Researcher: The target is RraB, a ribonuclease E inhibitor from Paracoccaceae, possibly just one domain. The site is largely helical, and the binder is a nanobody, numbered sequentially.

Target: MDMLTQKSETENAFREMAAQGPVPEYADVEFQFVPEGDDADWDALTEAFEELDYEVEWYQGDDANDRWIEVIVGDCPVTFDAVWTHEERLSVLAAVHGFAPRGWTLFVDAQD

Starting binder: EVQLVESGGGLVQAGGSLRLSCVASGIFDNFRYAAWYRQPPGNERDWVATINSKKTYYADSVKGRFTVSRDNAKNTLYLQMNSLEPEDTATYYCWDLLKGIWGQGTLVTVSS

Predicted starting complex, target first:
């Protein structure tokens, strides 16, 4: 897990969003975590996230190997500091249980 | 209320060893998810290692040289640092992930 590169990627994402125009002050943010192998502990990571009061969901994509955990943060300030604070904590917990971060996405009301 | 205090930092020659301690004070119920971070002079804080009840996980740059452990009876987290390199020079911090609490840091300087 390379936390400095991950932080830089999130910083760049916010720079790119600001360059494209105004962003909402608040949004729902989804963070995704993928298992790095068959020994990833889905139950333990879910338990850790829920102890911190995060909303956690498990997803299965079209491919049998495309499985992931999502953490949803409602009404998050759309700022680097707010998003990175969640991303860092979630990523450190995920790594202990065999998960890698797969980025985050903002929910924009107009796109639903 | 709960405070984390690191100690054991100092000046050491390359190839040497140090053991850092992080002592929790106040009302504290064991380290459950804890991490060590470091901040090299003039650089950002970077993740070093994480420990929970069963597992430890290390950044690639320290794997095999550093060992994290804990003593629940003393509410103390340890970082044993061996084969130190000048690149390990940093202020080292402990972090209780579940309580969201950081220590004040202890300086480690590794001379060439």
């Amino acid at each position: 897990m390379d936390m400095l590169t991950q932080k830089s990627e999130t910083e760049n994402a916010f720079r790119e969003m600001a360059a494209q125009g105004p962003v909402p002050e608040y949004a729902d943010v989804e963070f995704q975590f993928v298992p790095e192998g068959d020994d990833a502990d889905w139950d333990a990571l879910t338990e850790a996230f829920e102890e911190l009061d995060y909303e956690v969901e498990w997803y299965q994509g079209d491919d049998a190997n495309d499985r992931w955990i999502e953490v949803i943060v409602g009404d998050c300030p759309v700022t680097f500091d707010a998003v990175w604070t969640h991303e860092e904590r979630l990523s450190v917990l995920a790594a202990v249980h065999g998960f890698a971060p797969r980025g985050w996405t903002l929910f924009v009301d107009a796109q639903d | 209320e709960v405070q984390l205090v690191e100690s054991g930092g100092g000046l050491v020659q390359a190839g040497g060893s140090l053991r850092l301690s992080c002592v929790a004070s106040g009302i504290f119920d064991n380290f459950r998810y804890a991490a060590w971070y470091r901040q090299p002079p003039g650089n950002e804080r970077d993740w070093v290692a994480t420990i929970n009840s069963k597992k430890t996980y290390y950044a690639d740059s320290v794997k095999g040289r550093f060992t994290v452990s804990r003593d629940n009876a003393k509410n103390t987290l340890y970082l044993q640092m061996n084969s130190l390199e000048p690149e390990d020079t940093a202020t080292y911090y402990c972090w209780d992930l579940l309580k969201g609490i950081w220590g004040q840091g202890t300086l480690v300087t590794v001379s060439s």

Modeller: All structures and binding effects here come from computation, not measurement. Each mutant is compared with the parent, the best design so far.

Researcher: Binder Leu97, in CDR3, packs against target Val92 and Leu93, and its backbone hydrogen-bonds to target Arg89. Does L97Y increase binding, decrease it or leave it unchanged?

Modeller: Predicted binding decreases sharply, with no reliable pose. Tyrosine is probably too bulky here.

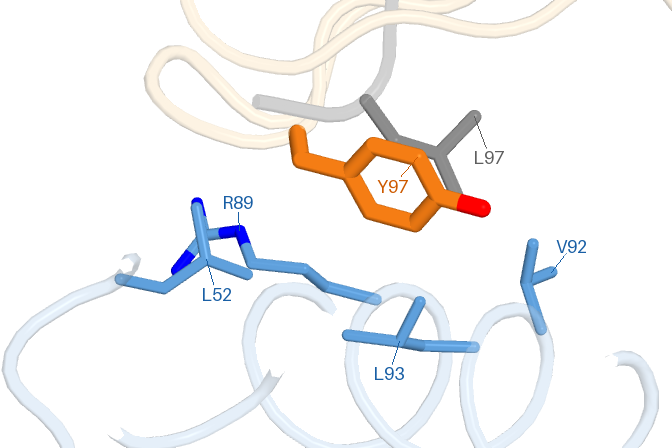
L97Y near target Arg89, Val92 and Leu93, with the old side chain gray, the new orange and the target blue. Only one of the repeated predictions is pictured each time, with dashes for its possible hydrogen bonds; the text follows the consensus of the predictions, so the two can differ.

Researcher: Binder Leu98 rests against target Leu52. Is L98E tighter, looser or the same?

Modeller: Much looser in prediction, without a convincing complex. A carboxylate likely suits neither that greasy contact nor the target's nearby Glu51.

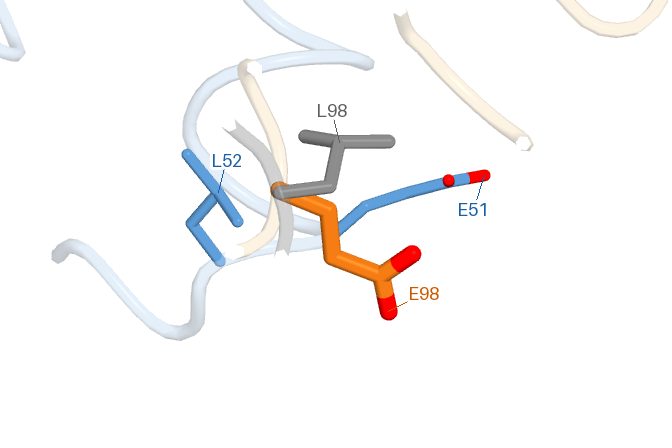
L98E beside target Glu51 and Leu52.

Researcher: Binder Lys55, in CDR2, only grazes target Asp39 and Val96. Would you expect K55R to help?

Modeller: Yes, it should, and it becomes the parent. Arginine hydrogen-bonds to the target's Asp39 backbone and packs against Val96, plausibly thanks to its longer reach and broad guanidinium group.

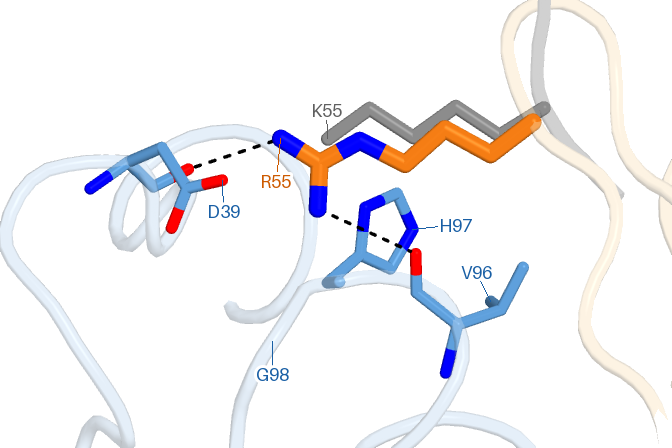
K55R with target Asp39, Val96 and His97.

Researcher: Binder Asn52, also in CDR2, leans on target Val96. Does N52T damage the interface?

Modeller: Yes, binding likely suffers badly, and no dependable pose emerges. That single contact doesn't explain why.

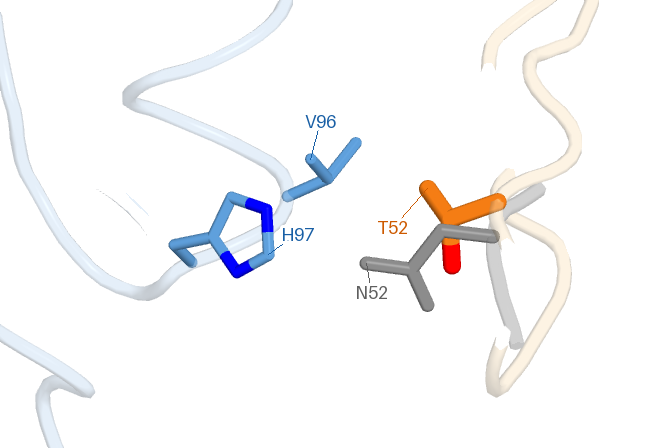
N52T near target Val96 and His97.

Researcher: N52H+K99T changes that asparagine and binder Lys99, which brushes target Arg89. How would you classify the effect?

Modeller: A large predicted decrease. Binder His52 packs and hydrogen-bonds with target His97, but binder Tyr33 loses its hold on target Val96 and His97, and Thr99 makes no lasting contact. Histidine may displace the tyrosine, though neither edit is isolated.

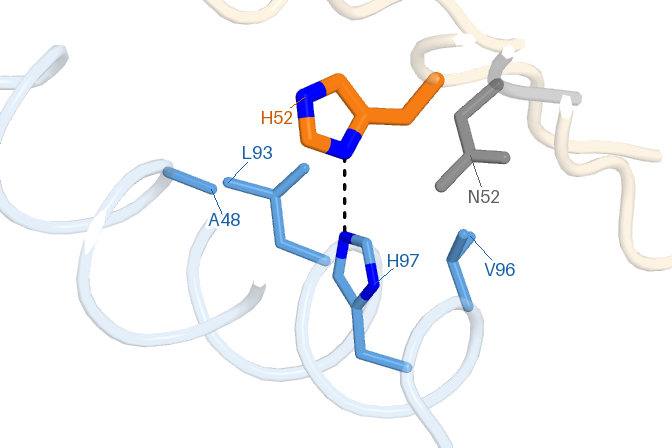
N52H with target Leu93, Val96 and His97.

Researcher: Binder Phe28, in CDR1, has no persistent target contact. Your verdict on F28N?

Modeller: Tighter, as modelled, so it joins K55R in the parent. Asn28 also stays clear of the target, yet binder Asn52 and Arg55 gain contacts with target His97, and binder Trp47 with target Val92. Any effect is presumably indirect, perhaps through loop shape.

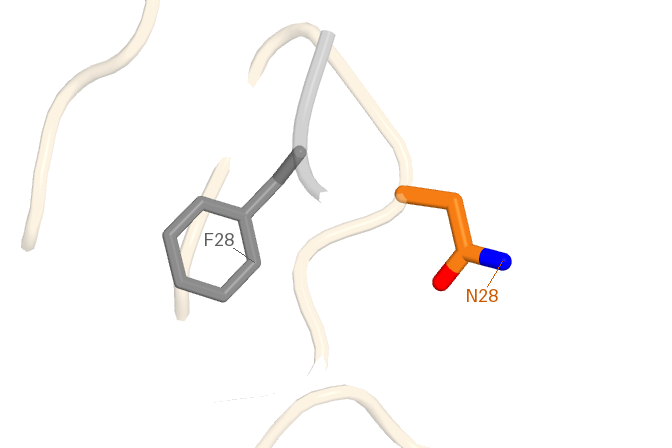
F28N, with no target residue close enough to draw.

Researcher: Binder Arg55 now hydrogen-bonds to target Asp39 and His97, and packs against Val96 and His97. Should R55G help engagement?

Modeller: No, it should hinder it severely, and the pose becomes uncertain. Glycine has no side chain for those contacts and may loosen the loop.

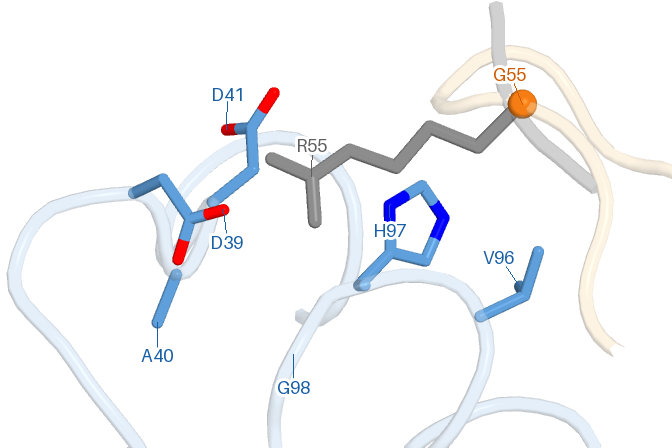
R55G laid onto the parent's pose, near target Asp39, Val96 and His97.

Researcher: Binder Leu97 still touches target Arg89, Val92 and Leu93. Does L97P do damage?

Modeller: No, binding likely holds about level, and the parent stays. Proline keeps the backbone bond to target Arg89 and the packing with Leu93, while binder Trp95 picks up target Val92. A compact nonpolar residue seems sufficient.

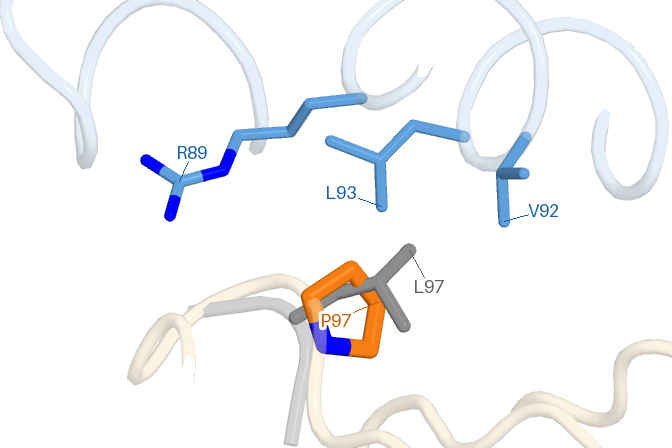
L97P with target Arg89, Val92 and Leu93.

Researcher: Binder Asn52 now hydrogen-bonds to target His97 besides touching Val96. How does N52T classify on this parent?

Modeller: Predicted binding drops steeply, with no trustworthy pose. Losing that bond may contribute, but the edit also fares poorly on the earlier parent, which lacks it.

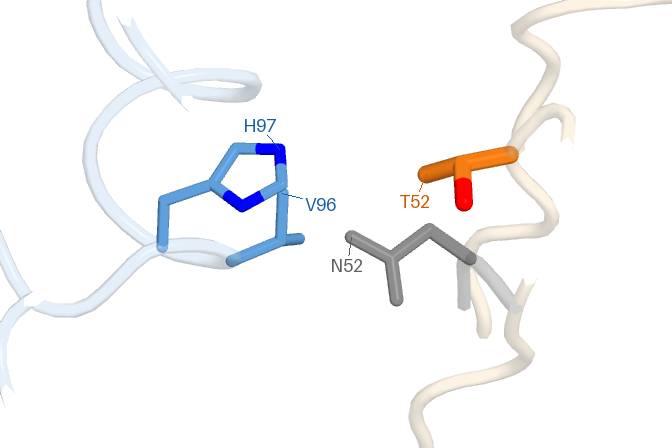
N52T beside target Val96 and His97.

Researcher: Binder Arg32, in CDR1, forms a salt bridge with target Glu51. Tighter, looser or the same with R32D?

Modeller: Far looser by prediction, with no settled complex. Reversing the charge probably turns attraction into repulsion.

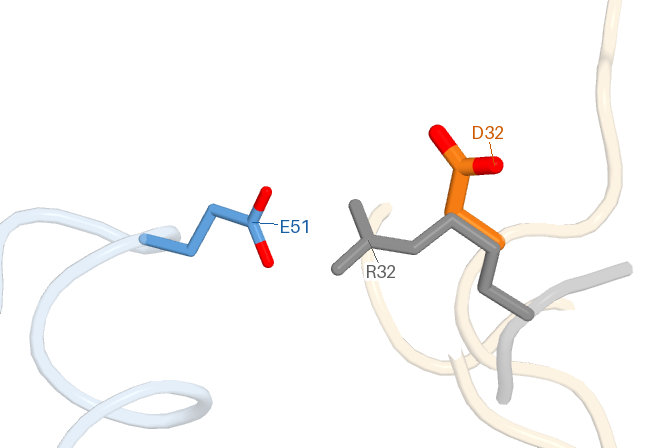
R32D near target Glu51.

Researcher: Binder Leu98 contacts target Leu52 and, through its backbone, hydrogen-bonds to target Arg89. Would L98P help?

Modeller: No, it should hinder binding greatly, and no credible pose appears. Proline may lack leucine's reach or distort the backbone.

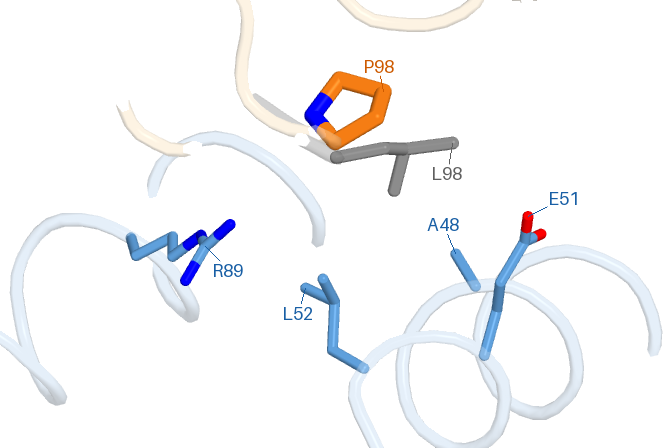
L98P laid onto the parent's pose, near target Leu52 and Arg89.

Researcher: R55Q replaces the binder arginine spanning target Asp39, Val96 and His97. Does it harm the interface?

Modeller: Yes, binding likely suffers heavily, leaving the pose unresolved. Glutamine can hydrogen-bond but is shorter and neutral, suggesting that reach and charge matter beside this acidic loop.

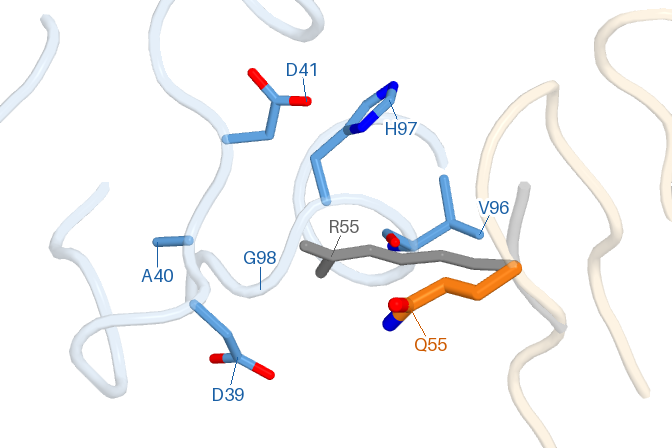
R55Q laid onto the parent's pose, near target Asp39, Asp41 and His97.

Researcher: Binder Trp95, in CDR3, lies against target Arg89. Is binding increased, decreased or unchanged by W95F?

Modeller: Decreased, in the prediction. Phenylalanine makes no stable contact, and binder Tyr37 loses its hydrogen bond to target Glu88. The smaller ring probably cannot fill the space.

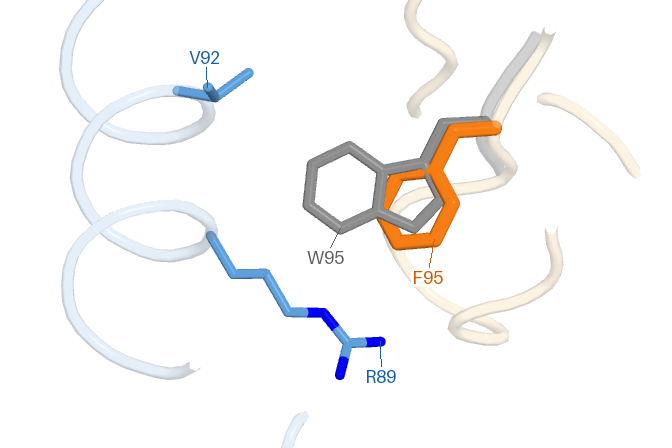
W95F near target Arg89 and Val92.

Researcher: Binder Tyr33 packs against target Ala48, Leu93, Val96 and His97, hydrogen-bonding to the histidine, while binder Leu97 sits on target Val92 and Leu93. Your verdict on Y33W+L97F?

Modeller: Expected to be much looser, with no reliable placement. Both larger residues may crowd target Leu93, but their effects cannot be separated.

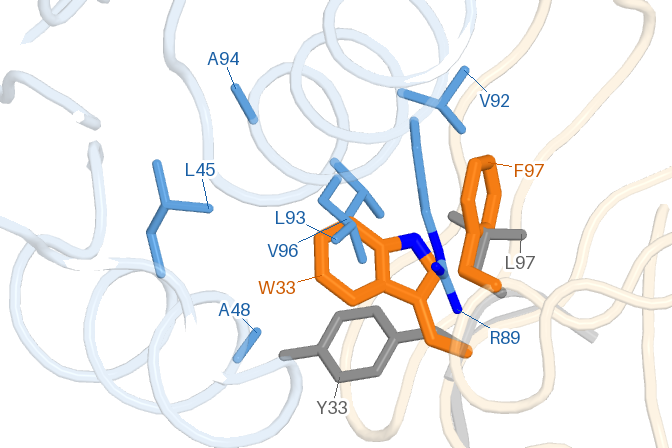
Y33W+L97F laid onto the parent's pose, near target Ala48, Val92 and Leu93.

Researcher: Binder Thr50 touches target Val92 and Val96, and binder Leu98 touches target Leu52 and Arg89. Would you expect T50S+L98F to help?

Modeller: No, it should hinder engagement greatly, and the pose is doubtful. Serine gives up a methyl group and phenylalanine adds bulk; either could spoil the fit.

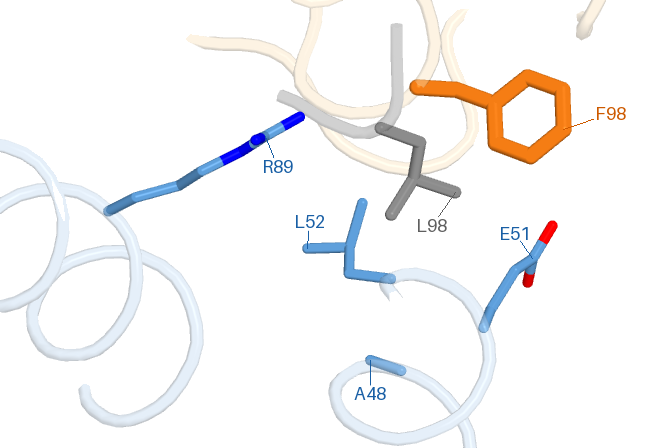
L98F laid onto the parent's pose, near target Glu51, Leu52 and Arg89.

Researcher: Y33N+G100S changes the binder tyrosine lying between target Ala48 and His97, plus binder Gly100, which skims target Arg89. Is that damaging?

Modeller: Yes, binding likely suffers badly, without a convincing pose. Losing the ring's broad packing is a plausible cause, though the serine may contribute.

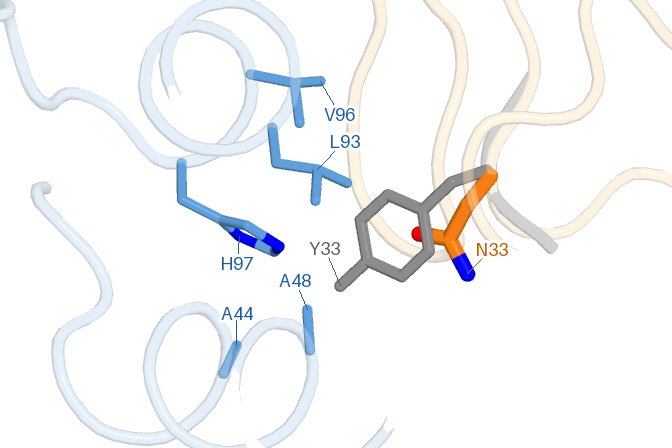
Y33N laid onto the parent's pose, near target Ala48, Leu93 and His97.

Researcher: N52T+G100D changes binder Asn52, against target Val96 and His97, and binder Gly100, at the edge of target Arg89. How would you classify it?

Modeller: Predicted binding increases, making this the parent. Binder Thr52 packs against target Val96 and His97. Binder Tyr33 leaves those residues for target Glu51 and Leu52, hydrogen-bonding to the glutamate. Since N52T alone fares badly on the same parent, G100D makes the difference, though it is never tried alone. Binder Asp100 only brushes target Thr85 and Arg89, so charge attraction to the arginine is a tentative explanation.

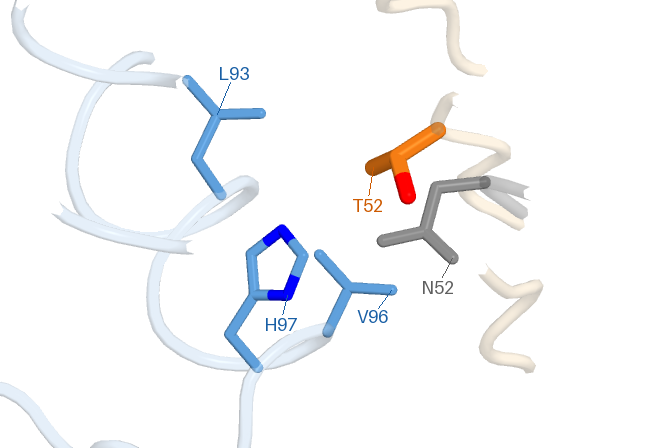
N52T with target Leu93, Val96 and His97.

Researcher: Which design is best overall?

Modeller: F28N+N52T+K55R+G100D, which has a confidently modelled interface and is predicted to be far better than the start.

Final binder: EVQLVESGGGLVQAGGSLRLSCVASGINDNFRYAAWYRQPPGNERDWVATITSKRTYYADSVKGRFTVSRDNAKNTLYLQMNSLEPEDTATYYCWDLLKDIWGQGTLVTVSS

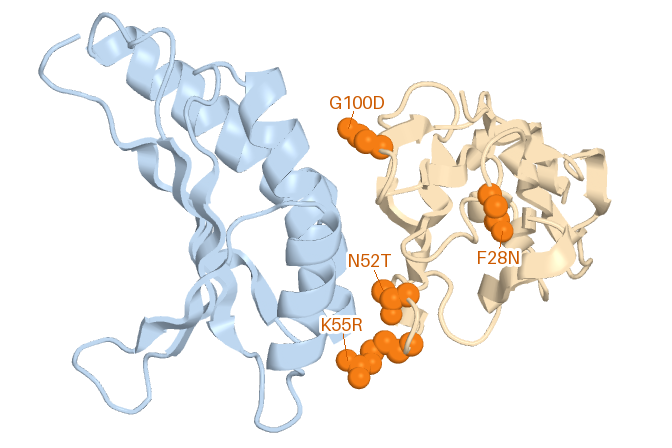
The final complex, with the target pale blue, the binder pale orange and side chains differing from the start as orange spheres.

Researcher: What does this target want from a binder?

Modeller: The predictions favor snug packing on the target's hydrophobic patch of Leu52, Val92, Leu93 and Val96. On the binder, that means leucine or proline at 97, leucine at 98 and tryptophan at 95, with the backbones of 97 and 98 bonding to target Arg89. Tyr33 and Thr50 look worth keeping, although they change only in paired edits.

Around that patch, the models favor complementary charges: binder Arg32 pairs with target Glu47 and Glu51, and binder Arg55 with target Asp41. The binder's framework also takes part, with Tyr37 bonding to target Glu88 and Glu44 to target Lys7, though neither is varied. Asparagine is preferred to phenylalanine at binder position 28, and threonine at 52 is favored only alongside Asp100.

The predictions argue against acids at binder positions 32 and 98, aromatics at 97, proline at 98, a smaller ring at 95 and short, neutral residues at 55.